Q: I'd like to go through a series of mutations to a small designed protein, a 65-residue minibinder aimed at tropinone reductase, a plant enzyme of alkaloid metabolism. The target's sequence, perhaps one domain of the enzyme, is: MLSTGAINQLTKNLACEWAKDNIRSNAVAPWYIKTSMVEQVLSNKDYLQEVYDRTPLGRLGEPSEVSSLVGFLCLPASSYITGQIICVDGGMSVNGFYPHHD
The binder's starting sequence is: GESVDVELRESRPVPVELPSGSPLPIFLQRGEGRDAVLVLVVPQPDQPLRIERLSPTRFRIEILQ

Modelled complex:
């Protein structure tokens, strides 16, 4: 996943700035999601295998796995959630934080 | 840079498209009651943005640079 701090910081800044107006601001950060565009990019089997290897769940995400979170973040049930960046990435973002022992 | 104004009229996510026709992976949705909810889907490549609130239900999104 190629994510910069700009959008993460914007999300947090807006959450703080607009809380007084009852506006929540969150971000969803997907990794590789099974779409026709991603399937085209991953037609290279070596690159596809690298994506699988870096992803602890060992698969691409489904579009519904992203859209369900977007929907939940818009509901009253999530009303205490603001300023958050939530990865929908099969564990990829935490895989790169552990040292390799081999 | 290029900008677009978005009006939150319904309770479903509204995808954002620039005047050039290029989609941004940003969804805005009006929350229940009087609340508004902003959900950004972080794109690849990541694009610096400015988001300005014009009214309780109307937002301006500008591509920086």
């Amino acid at each position: 996943m190629l994510s910069t701090g700009a959008i993460n910081q914007l999300t947090k800044n807006l959450a703080c700035e607009w809380a007084k107006d009852n506006i929540r601001s969150n971000a969803v950060a997907p990794w590789y999601i099974k779409t026709s565009m991603v399937e085209q990019v991953l037609s290279n089997k070596d690159y596809l295998q690298e994506v699988y290897d870096r992803t602890p769940l060992g698969r691409l995400g489904e579009p519904s796995e992203v859209s369900s979170l977007v929907g939940f973040l818009c509901l009253p049930a999530s009303s205490y959630i603001t300023g958050q960046i939530i990865c929908v990435d099969g564990g990829m973002s935490v895989n790169g934080f552990y040292p390799h022992h081999d | 840079g290029e900008s677009v104004d978005v009006e939150l009229r319904e309770s479903r996510p509204v995808p954002v498209e620039l005047p050039s026709g290029s989609p941004l992976p940003i969804f805005l949705q009006r929350g229940e009651g009087r609340d508004a909810v902003l959900v950004l889907v972080v794109p690849q490549p990541d694009q610096p943005l400015r988001i300005e609130r014009l009214s309780p239900t109307r937002f301006r999104i500008e591509i920086l640079q």
Which part of the target is involved?

A: The site combines two strands of the target, Met1 to Gly5 and Ile23 to Pro30, with two helical patches. One patch includes Ile7, Asn8, Leu10, Thr11, Leu14 and Trp18; the other includes Val66, Val70, Leu73 and Cys74. Much of this surface is greasy, but Asp21 and Arg24 add charge, and strand edges can offer backbone hydrogen bonds. The complexes here are model-generated, and the binding effects are predictions scored from them, not measurements. For the starting design, the model finds no placement it can trust.

Q: Start with Gln44Val, in a binder loop. What would you expect if it were applied and tested against the target?

A: Expect roughly unchanged binding, according to the prediction, so the starting design stays the best design so far. Neither Gln44 nor Val44 has a reliable position against the target. Swapping a polar side chain for a greasy one therefore can't be tied to any contact, and the step says little about this position.

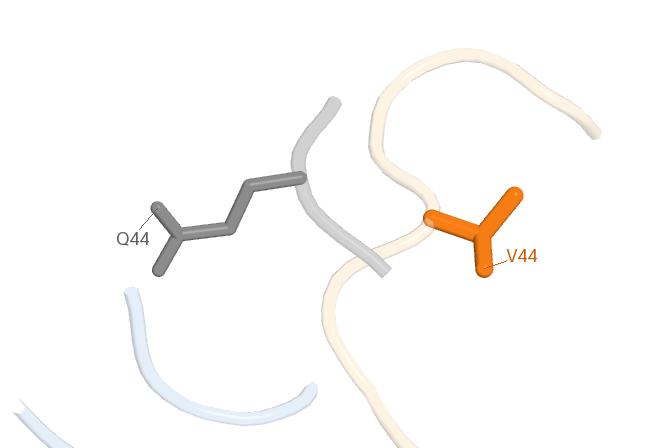
Gln44Val, with the old side chain in gray and the new one in orange; no target residue, which would be blue, is close enough to be drawn. The close-ups each come from a single predicted structure, whose polar contacts are dashed; some don't hold up in repeat predictions, and the text doesn't count them.

Q: Next is Ala36Ile, on the binder's third strand. Is this version a better binder than the best design so far?

A: Yes, it's the better binder by prediction, and the mutation is kept. Ala36 had no trustworthy placement. Ile36 now has one: its backbone hydrogen-bonds with the target's Asn22 and Arg24, while its side chain packs against Ile23. A likely reason is that isoleucine offers far more greasy surface to Ile23 than alanine's single methyl group.

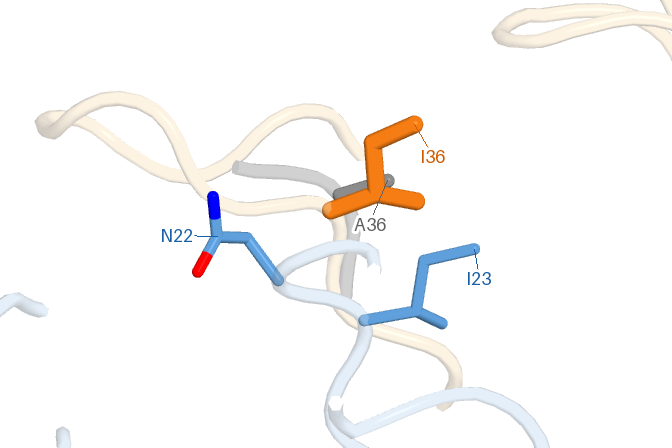
Ala36Ile beside the target's Asn22 and Ile23.

Q: Now two mutations together: Glu32Arg on strand 2 and Arg53Leu on strand 4. Do they reduce how well the binder holds onto the target?

A: Yes, the hold is predicted to be reduced, and the pair is dropped. Before, Glu32 touched the target's Leu75 and Pro76, while Arg53 lay against Trp18, Asp21 and Ile23 and formed a salt bridge with Asp21. With both changes, the model loses its reliable placement. Leucine has no charge to pair with Asp21, which may contribute, but this step can't separate the two mutations.

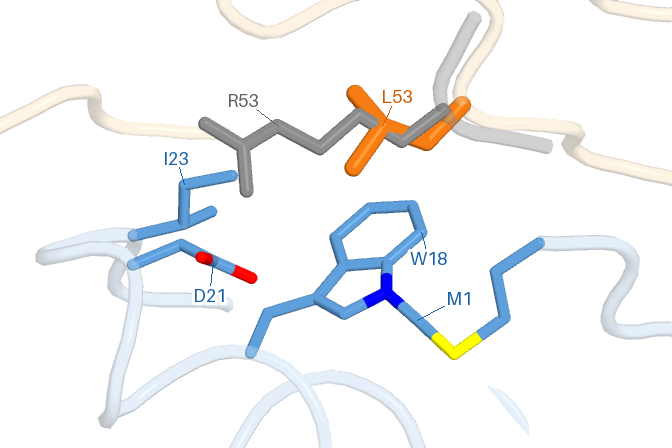
Arg53Leu near the target's Met1, Trp18, Asp21 and Ile23.

Q: Another pair: Asp35Arg on strand 3 and Val42Lys in the loop after it. What outcome for binding would you anticipate?

A: An improvement, by prediction, and both mutations are carried forward. The gain comes despite a loss: Asp35 had a salt bridge with the target's Arg24, and Arg35 makes only slight contact with Asn22 and Ser79. Lys42 keeps Val42's packing on Ile7 and Ala29 and its backbone hydrogen bond with Val28. It adds packing on Asn8 and a side-chain hydrogen bond to it. That new polar contact may help, though the pair was never split.

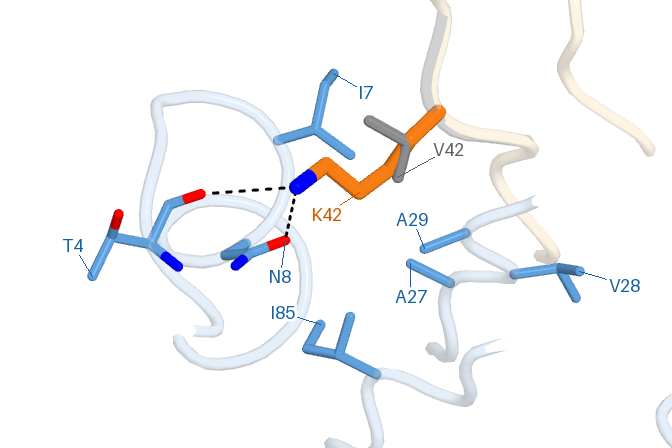
Val42Lys among the target's Thr4, Ile7, Asn8, Ala27, Val28, Ala29 and Ile85.

Q: What would you expect from Leu38Pro on strand 3 combined with Phe59Met on strand 5?

A: Expect much weaker binding, likely; the prediction falls a long way and neither mutation is kept. Leu38 had backbone hydrogen bonds with the target's Arg24 and Asn26 and packed on Ser25, while Phe59 covered Trp18 and Ile23. In the double mutant, no reliable placement remains. Proline lacks the backbone N-H that other residues can donate, so it is a plausible culprit in a strand, but the methionine came with it.

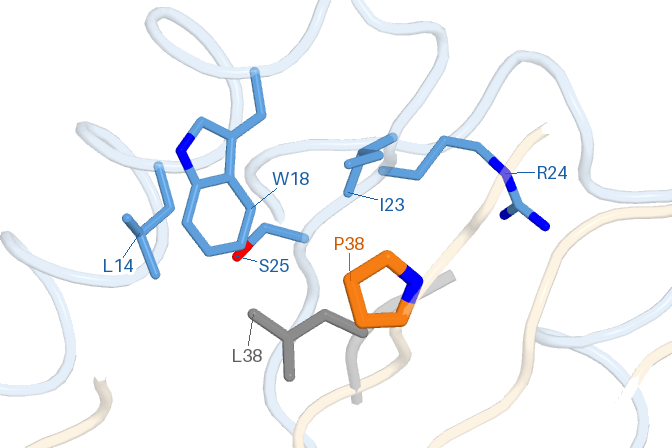
Leu38Pro near the target's Leu14, Trp18, Ile23, Arg24 and Ser25.

Q: Then Gln29Tyr, on strand 2. Is this a better binder than the best design so far?

A: No, they're predicted to be on par, so Gln29 stays. The glutamine only grazes the target's Cys74, whereas the tyrosine packs against it more fully. The extra aromatic surface brings no predicted gain, perhaps because it meets just one small side chain.

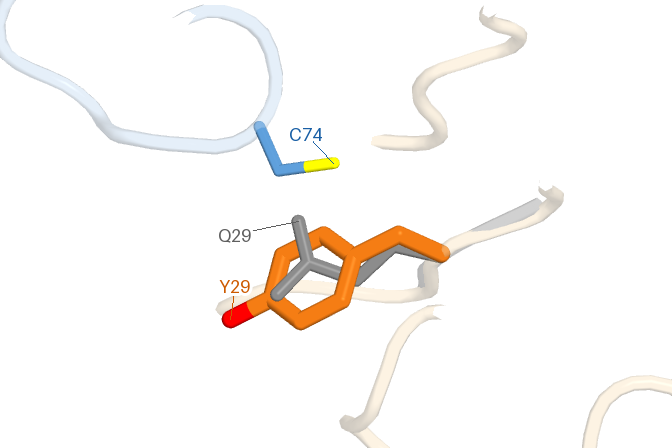
Gln29Tyr beside the target's Cys74.

Q: Back to position 38, this time with Leu38Phe. Does it reduce the binder's hold on the target?

A: No, the hold is predicted to become firmer, and Phe38 joins the best design so far. The backbone hydrogen bonds with Arg24 and Asn26 survive, as does the packing on Ser25. The larger ring also reaches the target's Trp18 and Ile23, although the binder's Arg53 gives up its own contact with Ile23. The added greasy, aromatic surface is a reasonable explanation for the gain.

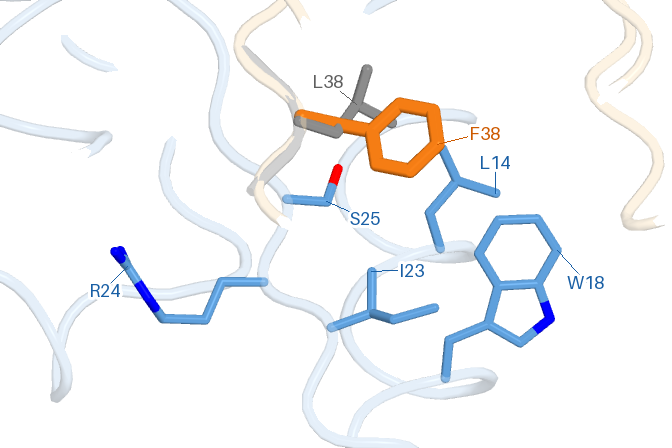
Leu38Phe near the target's Leu14, Trp18, Ile23, Arg24 and Ser25.

Q: If Val39His on strand 3 and Leu49Ile on strand 4 were tried together, what would you anticipate?

A: A steep decline, by prediction; both are rejected. Val39 had packed on the target's Val70 and Leu73, and Leu49 on Ile7. Afterwards neither position is placed with confidence. Histidine is more polar than valine and probably suits that greasy patch poorly, but the share due to Leu49Ile is unknown.

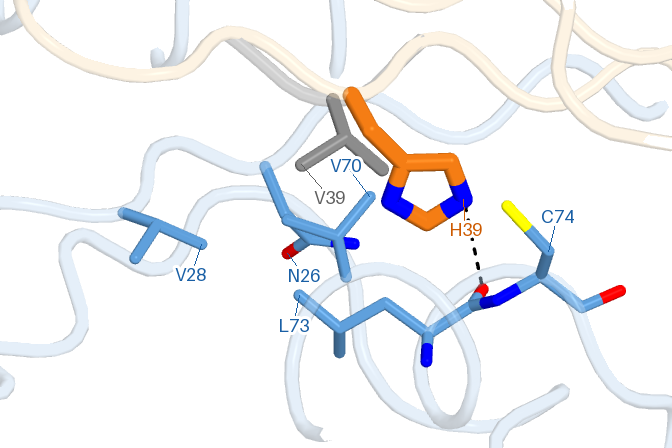
Val39His near the target's Asn26, Val28, Val70, Leu73 and Cys74.

Q: What would you expect if Leu40Tyr, also on strand 3, were applied?

A: Expect far weaker binding, by prediction, so Leu40 is retained. The change looks modest in the model: the backbone hydrogen bonds with Asn26 and Val28 remain, as does packing on Ile7 and Ala27, while contact with Leu10 is exchanged for contact with Thr11. One possible reason is that tyrosine brings a polar hydroxyl into mostly greasy surroundings.

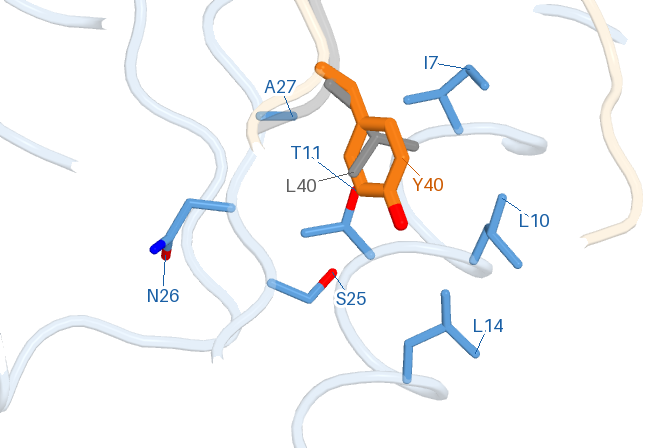
Leu40Tyr among the target's Ile7, Leu10, Thr11, Leu14, Ser25, Asn26 and Ala27.

Q: Position 36 again: is the Ile36Thr version better than the best design so far?

A: No, it's predicted to be a poorer binder, and Ile36 stays. Thr36 keeps the backbone hydrogen bonds with Asn22 and Arg24 and still touches Ile23. What changes is the quality of the side chain: threonine is smaller and more polar, so it probably gives Ile23 a weaker greasy partner. Elsewhere, the binder's Pro48 loses its contact with the target's Ala6, while Val37 and Arg53 pick up contacts with Arg24 and Ile23.

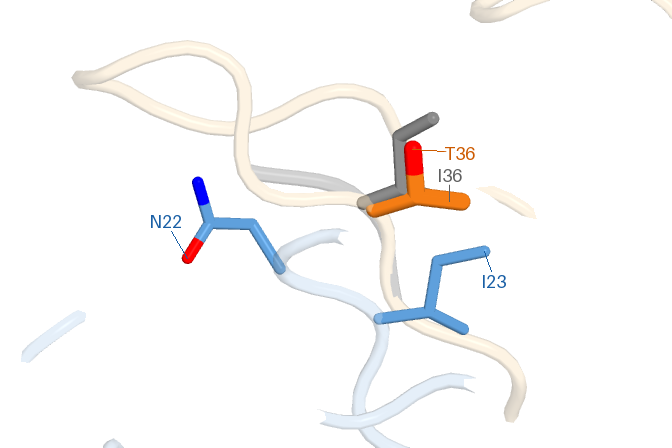
Ile36Thr beside the target's Asn22 and Ile23.

Q: Now Phe38Leu and Leu40Phe together, which moves the aromatic ring from one strand 3 position to the other. Does that reduce the hold?

A: No, the hold is predicted to become firmer, and both mutations are adopted. Leu38 keeps its backbone hydrogen bonds but loses Phe38's packing on Trp18, Ile23 and Ser25. In return, Phe40 packs on Ile7, Leu10, Thr11, Leu14 and Ala27, with its own backbone hydrogen bonds intact. The ring may simply find more greasy surface at position 40, though the exchange was tested only as a pair. Nearby, Leu49 gains a backbone hydrogen bond with Gly5, while Asp46 loses one to the backbone of Ala6.

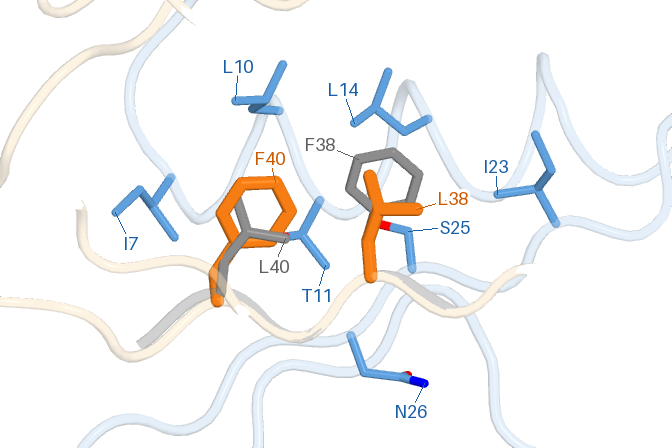
Leu40Phe and Phe38Leu among the target's Ile7, Leu10, Thr11, Leu14, Ile23, Ser25 and Asn26.

Q: What outcome would you anticipate for Val37Leu, on the same strand?

A: A large decline, by prediction, so Val37 remains. The contacts don't explain it: Leu37 still packs on the target's Cys74 and even adds Arg24. Leucine is bulkier than valine, and this spot may tolerate little extra size, but that is only a guess.

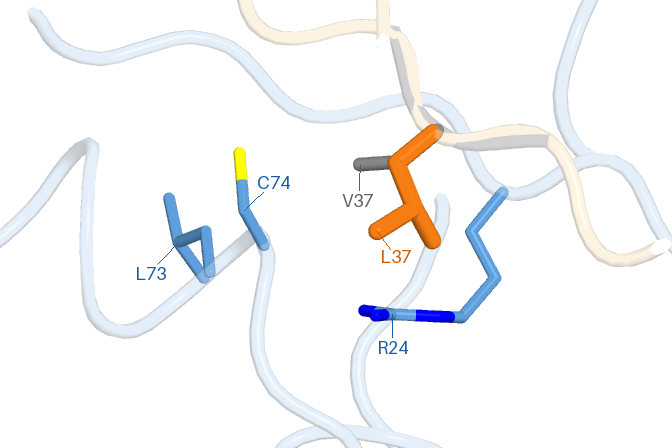
Val37Leu near the target's Arg24, Leu73 and Cys74.

Q: What would you expect from Leu38Gln with Pro48Ser, the latter in the loop before strand 4?

A: Expect much weaker binding, likely; the predicted drop is large and the pair is discarded. Leu38 had supplied backbone hydrogen bonds with Arg24 and Asn26, and Pro48 had only light contact with Gly5 and Ala6. With both replaced, the reliable placement disappears. Each mutation puts a more polar side chain beside the target, which may be costly, but neither can be blamed alone.

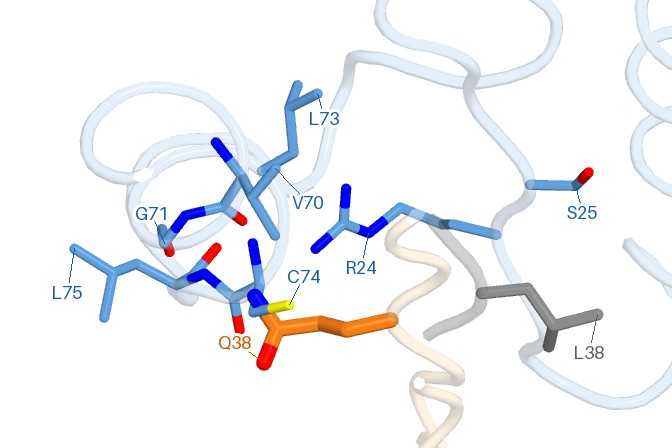
Leu38Gln laid onto the earlier design's pose, near the target's Arg24, Ser25, Val70, Gly71, Leu73, Cys74 and Leu75.

Q: Is the Gln47Pro version, changed in that same loop, a better binder than the best design so far?

A: No, it's predicted to be a far poorer one, and Gln47 is kept. Both residues make only marginal contact with the target's Ile7. Around them, Asp46 and Leu49 gain packing on Ile7, while Pro25 loses it and Arg50 loses Thr4. These small trades don't account for so large a drop. Proline's rigidity might disturb the loop, but the contacts can't confirm that.

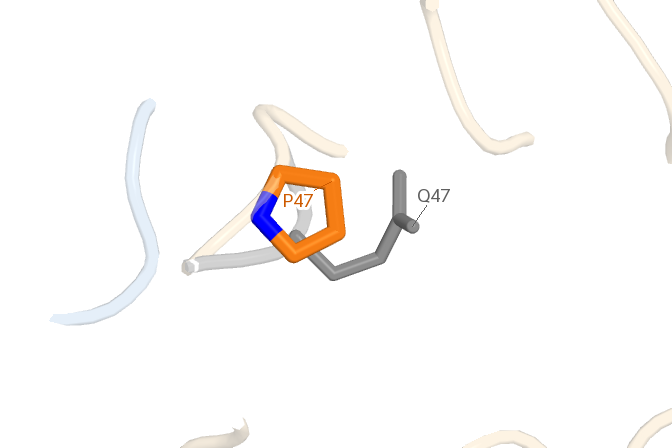
Gln47Pro, with no target residue close enough to be drawn.

Q: Do Val37Tyr on strand 3 and Ile51Leu on strand 4, made together, reduce the hold?

A: Yes, the hold is predicted to be greatly reduced, and both are turned down. Yet most contacts persist. Tyr37 touches Arg24 as well as Cys74, and Leu51 keeps its backbone hydrogen bond with Ser3 and its packing on Trp18, trading Leu10 for Leu14. Leu38 even gains contacts with Trp18, Ile23 and Ser25. The contacts leave the size of the loss unexplained, and the two mutations can't be separated.

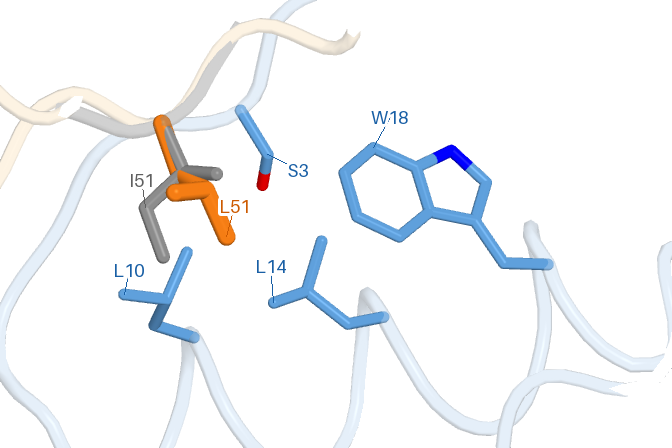
Ile51Leu near the target's Ser3, Leu10, Leu14 and Trp18.

Q: If you tried Arg53His, on strand 4, what would you anticipate?

A: A marked decline, by prediction, so Arg53 stays. Arg53 makes a salt bridge with the target's Asp21, a backbone hydrogen bond with Met1, and packing contacts with Trp18, Asp21 and Ile23. His53 retains only the packing on Trp18 and Ile23. Histidine is shorter and mostly uncharged at neutral pH, so it is probably a poor substitute opposite Asp21.

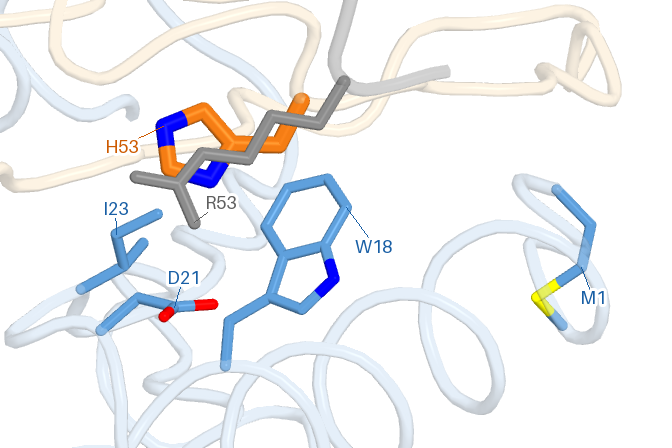
Arg53His near the target's Met1, Trp18, Asp21 and Ile23.

Q: What would you expect from Phe40Val together with Ile51Leu?

A: Expect far weaker binding, according to the prediction; neither is kept. Val40 holds its backbone hydrogen bonds with Asn26 and Val28, but its side chain touches only Ile7, losing Leu10, Thr11, Leu14 and Ala27. Leu51 loses the backbone hydrogen bond with Ser3 and shifts from Leu10 to Leu14. Valine is probably too small to fill the space the ring occupied, though Ile51Leu may share the blame.

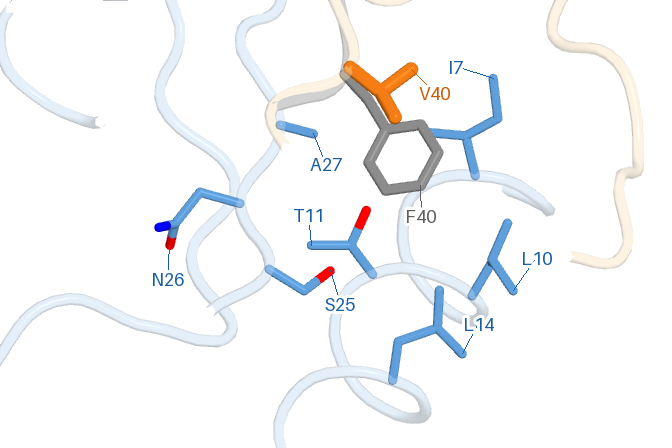
Phe40Val among the target's Ile7, Leu10, Thr11, Leu14, Ser25, Asn26 and Ala27.

Q: And Arg34Asn, at the start of strand 3: is it better than the best design so far?

A: Yes, it's the better binder by prediction, and Asn34 is carried forward. The contacts offer little explanation. Arg34 only brushed the target's Asp21 and Asn22, and Asn34 only brushes Asn22. Next door, Arg35 now packs on Asn22, while Arg50 loses its packing on Thr4. The smaller, uncharged side chain may let its neighbor settle better, but that is tentative.

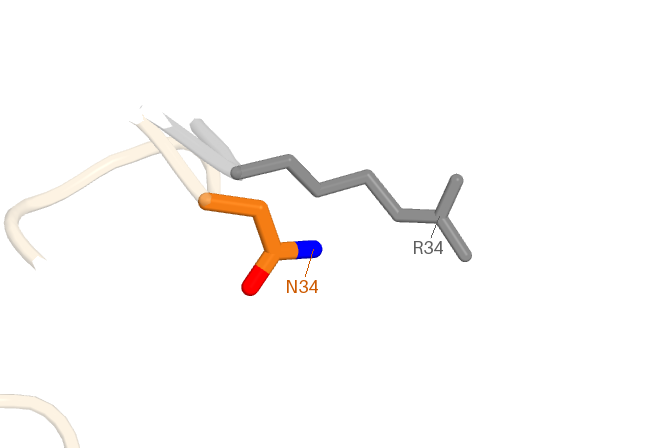
Arg34Asn, with no target residue close enough to be drawn.

Q: Where does the design end up?

A: The Arg34Asn version is the overall best, predicted to bind far better than the start and now placed with confidence. It differs from the start by Arg34Asn, Asp35Arg, Ala36Ile, Leu40Phe and Val42Lys. Its sequence is: GESVDVELRESRPVPVELPSGSPLPIFLQRGEGNRIVLVFVKPQPDQPLRIERLSPTRFRIEILQ

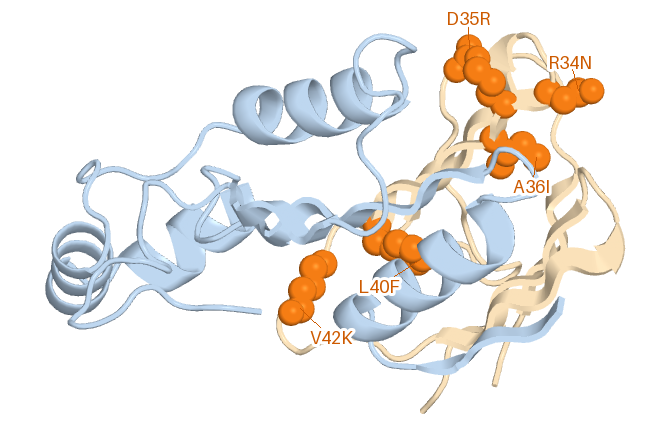
The whole final complex, with the target in pale blue, the binder in pale orange and the side chains that differ from the start as orange spheres.

Q: So what does this target want from a binder?

A: The predictions favor a third strand that pairs with the target's Asn22 to Val28 through its backbone and presents mostly greasy side chains. Position 36 favors isoleucine over alanine or threonine, against Ile23. Position 40 favors a large, purely greasy ring among Ile7, Leu10, Leu14 and Ala27: tyrosine does badly alone, and valine does badly alongside Ile51Leu. Position 38 accepts leucine or phenylalanine, depending on its partner at 40; proline and glutamine fail there, each in a pair. Valine is the safest choice at 37, and probably at 39, where histidine was tried only with Leu49Ile.

On strand 4, keep Arg53 for Asp21; histidine alone is much worse. Ile51 also looks worth keeping, though leucine was tried there only in pairs. At the strand's ends, Asn34 is favored over arginine, and Lys42 can reach Asn8, though its benefit was never separated from Arg35's. Avoid proline at 47. Position 29 seems tolerant, and extra contact there buys nothing. The broader lesson is that contact lists alone can mislead: several variants kept most of their contacts and were still predicted to bind far worse.